The target is an SCP2 domain-containing protein from a bony vertebrate, possibly a single domain of it. The binding site spans a helix, neighbouring strands and nearby loops, and the binder is a nanobody.

Target sequence: MRRSAAGHRRSDSLGAGRDDAVRSQTGGLQSDLVFAEIGRRIRDAGQELVKKVNAVFGWEISRDGRTVREWTMDLKTGGGSLRSGASKADVIFTVSDEDFMEVVKGKLNPQKAFFSGKLKVRGNIMLSQKLEAVLKDYAKL

Starting nanobody: EVQLVESGGGLVQAGGSLRLSCVASGITLEGGVNAWYRQPPGNERDWVATIVFEATAYADSVKGRFTVSRDNAKNTLYLQMNSLEPEDTATYYCWDSAENIWGQGTLVTVSS

Predicted structure:
């Protein structure tokens, strides 16, 4: 039956509740959960983060050499926000999902990642100094 | 206007199930991190579950009983709550990271 052949790998058709977490198509990145935790921190302490960072960070997360996630982390206005997609940013970091996870776990130093080409930075590179404030203590993920 | 509206709360017996919905307008939920929180009577608001793209995470107290999901076509976040316990009694809130906003809440009361 061709109707299901076009069946998007997506979480479709609500009739069966099959879209319950789309457990069979777990295509999520490990970094997604770190960004979710950062989002919670913005909810809980965004004003403090905004005071410390005062900048908009762009993120490009890659897998297999292709950008598969873009995030805009606004730590400049209001109480902060986090959204997927590209937007105007003061600095943009490009890193693979795997290398991002190594950085947040404390196994890859951000400065070393930059010099080896694993972390690319464009825009105001001085804002890289604030990465620790943003990425602190997600090693337990 | 940006708005999150929760619904589906009510009175349910222990062991029962409820499905909460959160309909967003003025924003696209897929563009952010979406979460459910709950505030038990007289207590602080606690994290329950998060969904971001296809990834989900749950508080230990609800793992295996609650499932968070999102229907991007309907711009709606869901919380399926099974095997409800009196300790699940709370006002449940939907949250979105892109606008850093909350809904107004929906009350769930679980009776023995």

Residues are numbered sequentially along each chain, not by an antibody scheme. Nothing here is measured in a laboratory: every structure and every effect on binding is a computed prediction. Each step mutates the working design, the best one so far.

## Step 1: Ala98Tyr

Ala98 in the binder's CDR3 forms backbone hydrogen bonds with target Leu82 and Arg83 and rests against Arg83. The Ala98Tyr substitution is predicted to reduce affinity sharply. No reliable complex emerges, perhaps because a ring cannot fit where the two backbones run so close. The working design is unchanged.

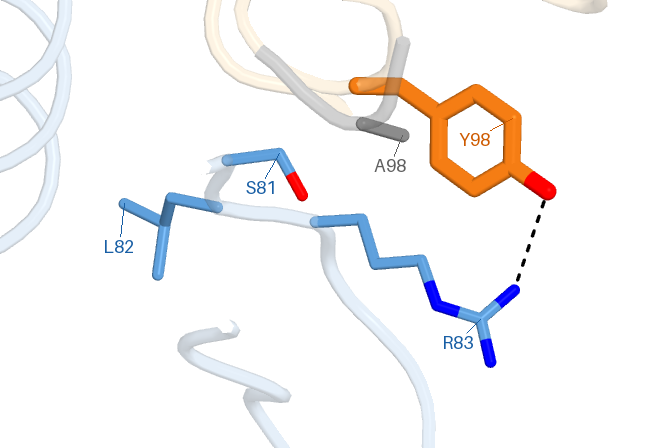
Ala98Tyr beside target Ser81, Leu82 and Arg83, with the old side chain gray, the new one orange and target residues blue. Here and below, any dashes link polar atoms that lie close in one sampled model; the text follows the consensus of the predictions, so the two can differ.

## Step 2: Thr50Lys

Thr50 in CDR2 only grazes target Ala36 and Arg40. Introducing Thr50Lys lowers predicted affinity, and the mutation is dropped. The binding mode becomes uncertain; a long, positive side chain may be unwelcome beside Arg40.

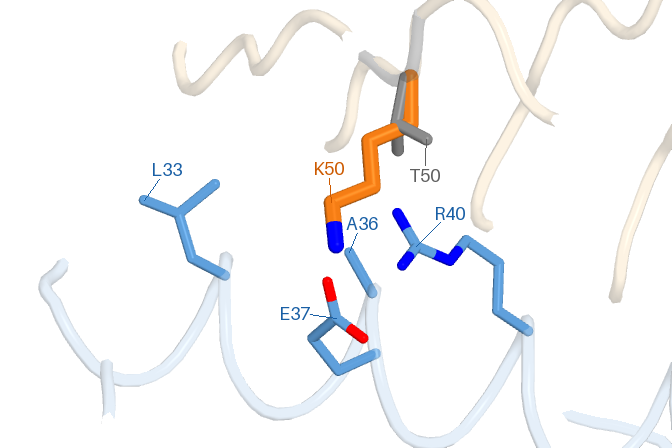
Thr50Lys, laid onto the earlier pose, with target Leu33, Ala36, Glu37 and Arg40.

## Step 3: Phe53Ile

Phe53 in CDR2 lies against target Arg69, Trp71 and Ser84. The mutant Phe53Ile is classed as affinity-reducing in the prediction and is set aside. It has no dependable placement, though branched isoleucine plausibly fits this surface less well than a flat ring.

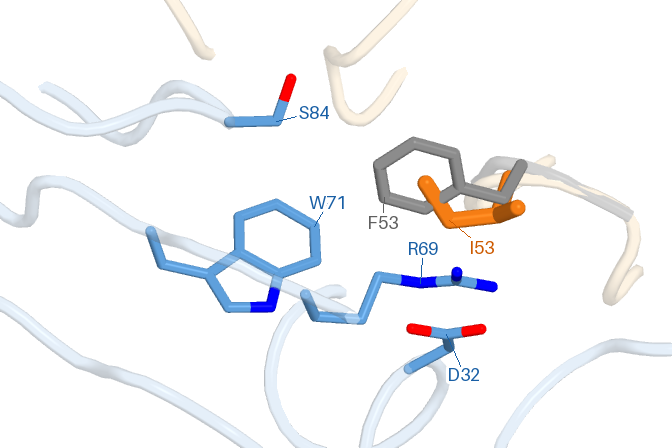
Phe53Ile, laid onto the earlier pose, with target Asp32, Arg69, Trp71 and Ser84.

## Step 4: Gly32Asn/Phe53Ala

Gly32 in CDR1 brushes target Leu82 and Ser84, while Phe53 covers Arg69, Trp71 and Ser84. The double substitution enhances predicted affinity and becomes the working design.

The binder shifts. Asn32 hydrogen-bonds to the backbone of target Ser84, and Ala53 keeps only faint contact with Asp32 and Arg69. The new bond may help, or losing the ring may let the loops settle, but neither mutation is tested alone.

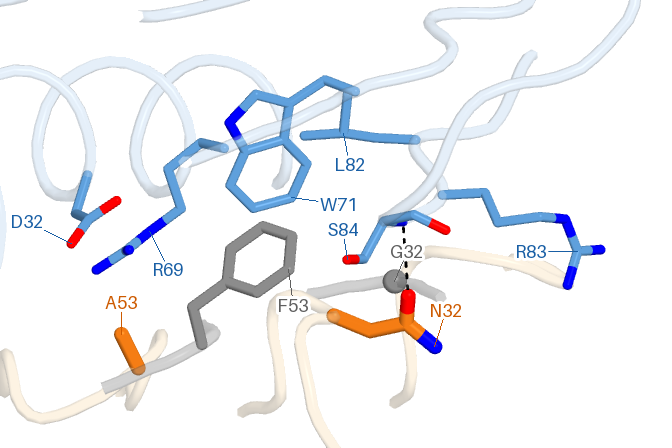
Gly32Asn/Phe53Ala with target Asp32, Arg69, Trp71, Leu82 and Ser84.

## Step 5: Asn32Tyr

Binder Asn32 holds the backbone of target Ser84. Introducing Asn32Tyr greatly lowers expected affinity, so asparagine stays. With no trustworthy pose to inspect, one inference is that tyrosine is too long to reproduce the amide's hydrogen bond.

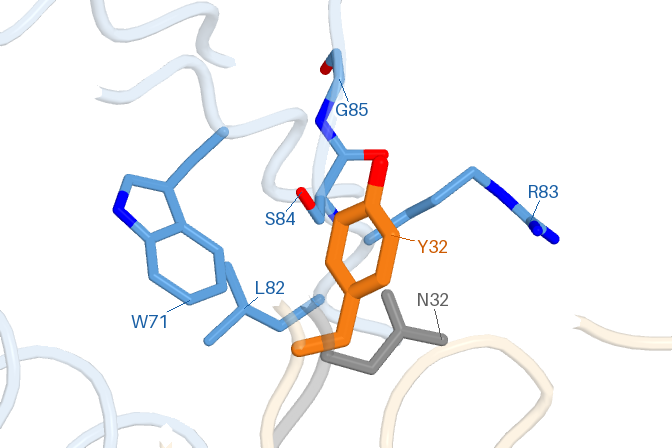
Asn32Tyr, laid onto the earlier pose, near target Trp71, Leu82, Arg83 and Ser84.

## Step 6: Ala98Gly

In the working design, Ala98 pairs with the backbone of target Leu82 and leans on Arg83. The prediction classes Ala98Gly as affinity-enhancing, and it is carried forward.

Gly98 keeps the Leu82 pairing and restores the backbone hydrogen bond to Arg83 seen at the start. Having no side chain probably lets CDR3 sit closer to the target strand, which also fits the tyrosine result.

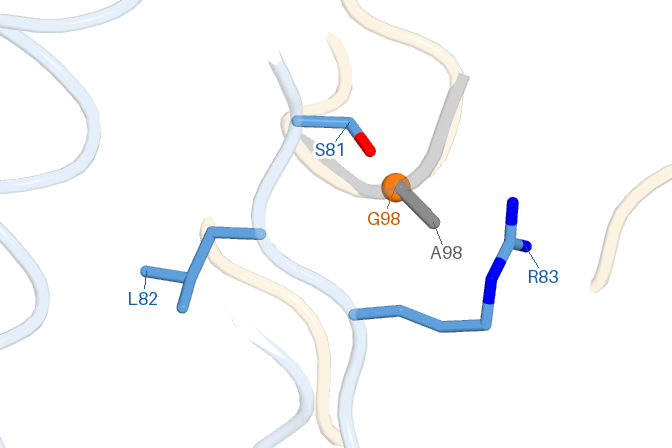
Ala98Gly beside target Ser81, Leu82 and Arg83.

## Step 7: Asn100Arg

Asn100 in CDR3 hydrogen-bonds to the backbone of target Gly80. The Asn100Arg substitution strongly reduces modelled affinity and is discarded. The complex is no longer well defined. Arginine may overshoot a loop that a short amide reaches neatly, and it brings positive charge near target Arg43.

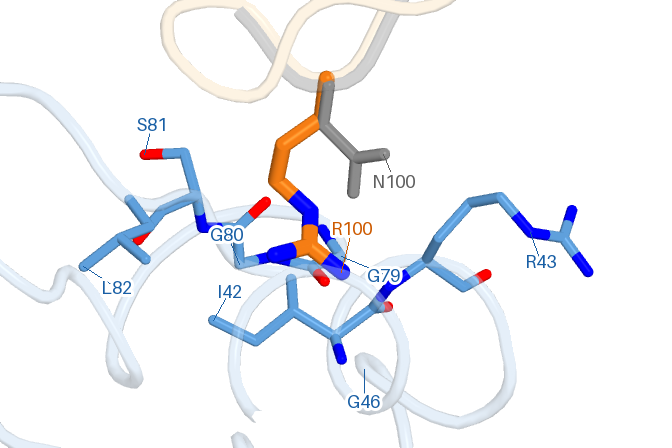
Asn100Arg, laid onto the earlier pose, with target Ile42, Arg43, Gly79 and Gly80.

## Step 8: Val33Ala/Ala53Val

Val33 in CDR1 nestles against target Ala36 and Trp71, and Ala53 skims Asp32 and Arg69. Introducing Val33Ala/Ala53Val lowers predicted affinity steeply, and neither mutation is kept. The binder cannot be placed reliably. Lost hydrophobic contact at 33, added branching at 53, or both could be responsible.

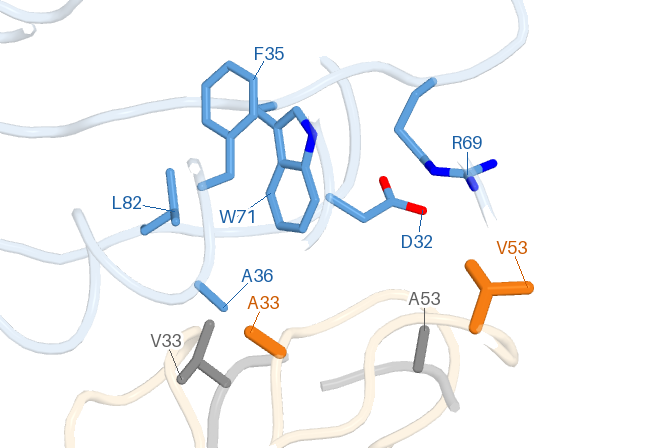
Val33Ala/Ala53Val with target Asp32, Ala36, Arg69 and Trp71.

## Step 9: Gly98His

Binder Gly98 bonds through its backbone to target Leu82 and Arg83. The mutant Gly98His is computed to be strongly affinity-reducing, so glycine remains. As with tyrosine, no credible pose results, suggesting again that this position lacks room for a ring.

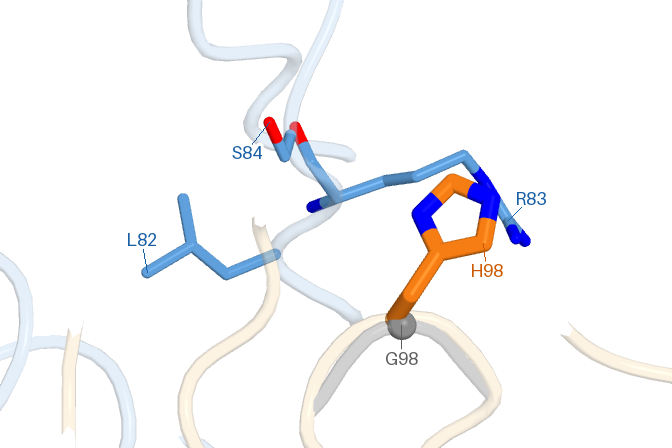
Gly98His, laid onto the earlier pose, beside target Leu82, Arg83 and Ser84.

## Step 10: Val52Ser

Val52 in CDR2 sits against target Asp32 and Trp71. The Val52Ser substitution is predicted to reduce affinity by a wide margin and is not retained. The pose is uncertain, but a small, polar serine would likely cover the tryptophan poorly.

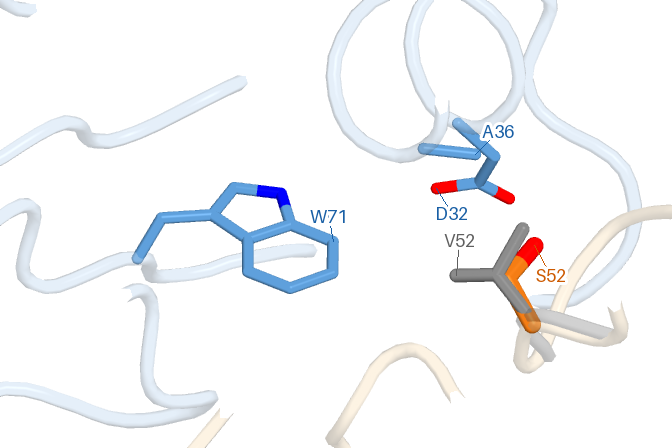
Val52Ser, laid onto the earlier pose, with target Asp32, Ala36 and Trp71.

## Step 11: Ser97Tyr

Ser97 in CDR3 fits against target Leu82 and hydrogen-bonds to its backbone through both main chain and side chain. Introducing Ser97Tyr causes a large fall in expected affinity, so serine stays. No convincing complex forms in the model. Tyrosine also has a hydroxyl, but probably holds it too far out while crowding the strand.

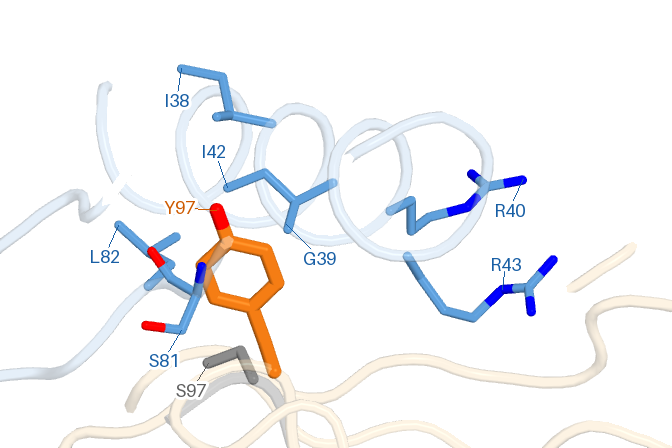
Ser97Tyr, laid onto the earlier pose, among target Gly39, Ile42, Arg43 and Leu82.

## Step 12: Val33Leu/Ala53Pro

Binder Val33 contacts target Ala36 and Trp71, while Ala53 lightly meets Asp32 and Arg69. The prediction classes Val33Leu/Ala53Pro as strongly affinity-reducing, and the pair is dropped. The binding mode is unresolved. Leucine might overfill valine's space and proline might distort CDR2, but their effects cannot be separated.

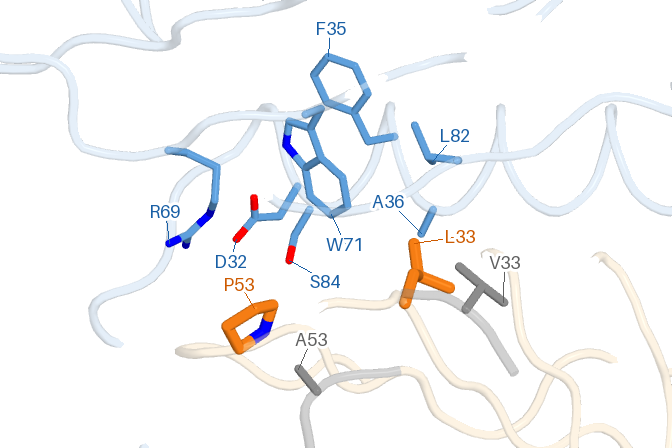
Val33Leu/Ala53Pro with target Asp32, Ala36, Arg69 and Trp71.

## Step 13: Ala57Leu

Ala57 in CDR2 has no lasting contact with the target. The Ala57Leu substitution greatly enhances predicted affinity and joins the working design.

Leu57 makes only light contact with target Leu33, yet the pose shifts: binder Val52 gains contact with target Ala36, and binder Trp47 leaves Arg40. So faint a touch hardly explains the gain, which may come from reseating CDR2 against the helix.

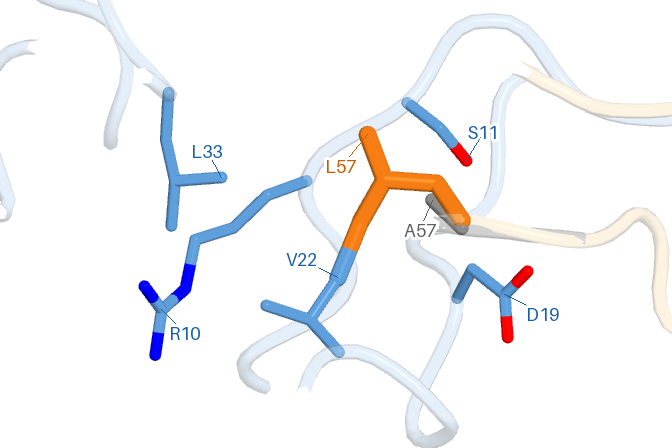
Ala57Leu, with the old binder laid onto the new pose, near target Arg10, Ser11, Val22 and Leu33.

## Step 14: Leu57Phe

Binder Leu57 just reaches target Leu33. Introducing Leu57Phe lowers modelled affinity sharply, so leucine is retained.

Phe57 presses more fully against Leu33, but the binder moves and Val52 loses target Ala36. The ring may improve its own contact at the expense of the wider fit.

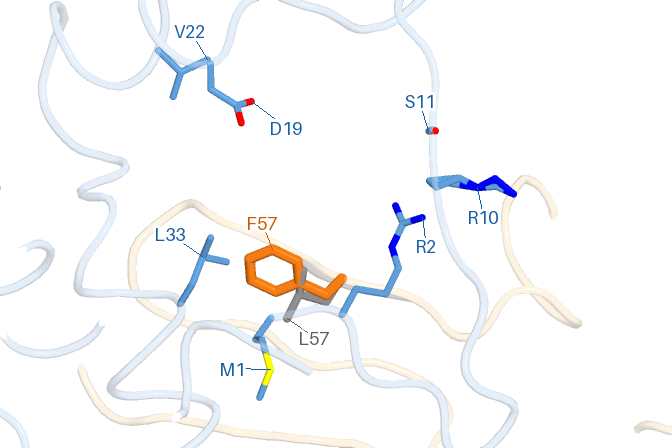
Leu57Phe near target Arg10, Ser11, Val22 and Leu33.

## Step 15: Tyr58Val/Asn100Leu

Tyr58 in CDR2 has no persistent target contact, whereas Asn100 now hydrogen-bonds to the backbones of target Ile42, Gly79 and Gly80. The double mutant is predicted to be strongly affinity-reducing and is discarded. It yields no reliable pose. Leucine's side chain cannot form those bonds, a likely cost, although Tyr58Val may also contribute.

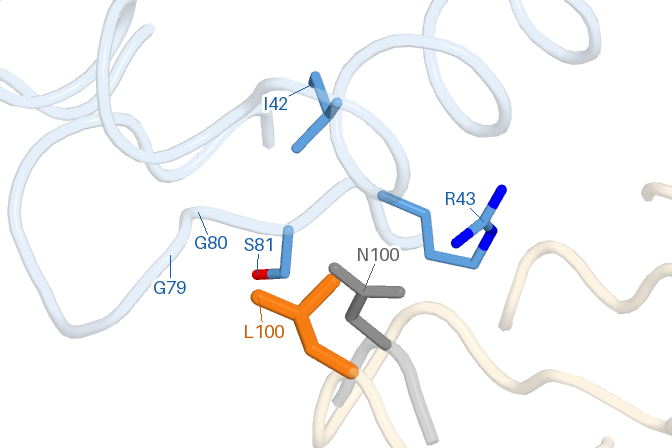
Asn100Leu with target Ile42, Arg43, Gly79 and Gly80.

## What the target favors

The best design is the one from step 13, carrying Gly32Asn/Phe53Ala/Ala57Leu/Ala98Gly. Its interface is modelled with confidence, and its predicted affinity is far above that of the starting nanobody.

Final nanobody: EVQLVESGGGLVQAGGSLRLSCVASGITLEGNVNAWYRQPPGNERDWVATIVAEATLYADSVKGRFTVSRDNAKNTLYLQMNSLEPEDTATYYCWDSGENIWGQGTLVTVSS

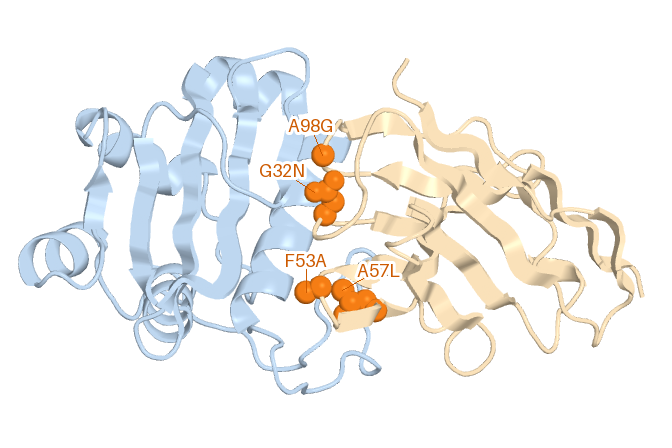
The final complex, with the target pale blue, the binder pale orange and side chains that differ from the start as orange spheres.

Along the target backbone from Gly79 to Ser84, the predictions favor compact binder residues that form hydrogen bonds: serine at 97, glycine at 98, and asparagine at 32 and 100. Around target Leu33, Ala36 and Trp71, they favor moderate aliphatic side chains: valine at 33 and 52 and leucine at 57. Alanine at 53 is supported only in combination with Asn32.

Other binder contacts are present but untested. Glu99 forms a salt bridge with target Arg83, Tyr37, Trp95 and Trp102 gather around Arg43, and Trp47 lies against Ser11 to Ser13.

The predictions argue against rings at binder positions 32, 57, 97 and 98, long positive side chains at 50 and 100, and a small polar residue at 52. Overall, they favor a close backbone fit over added bulk.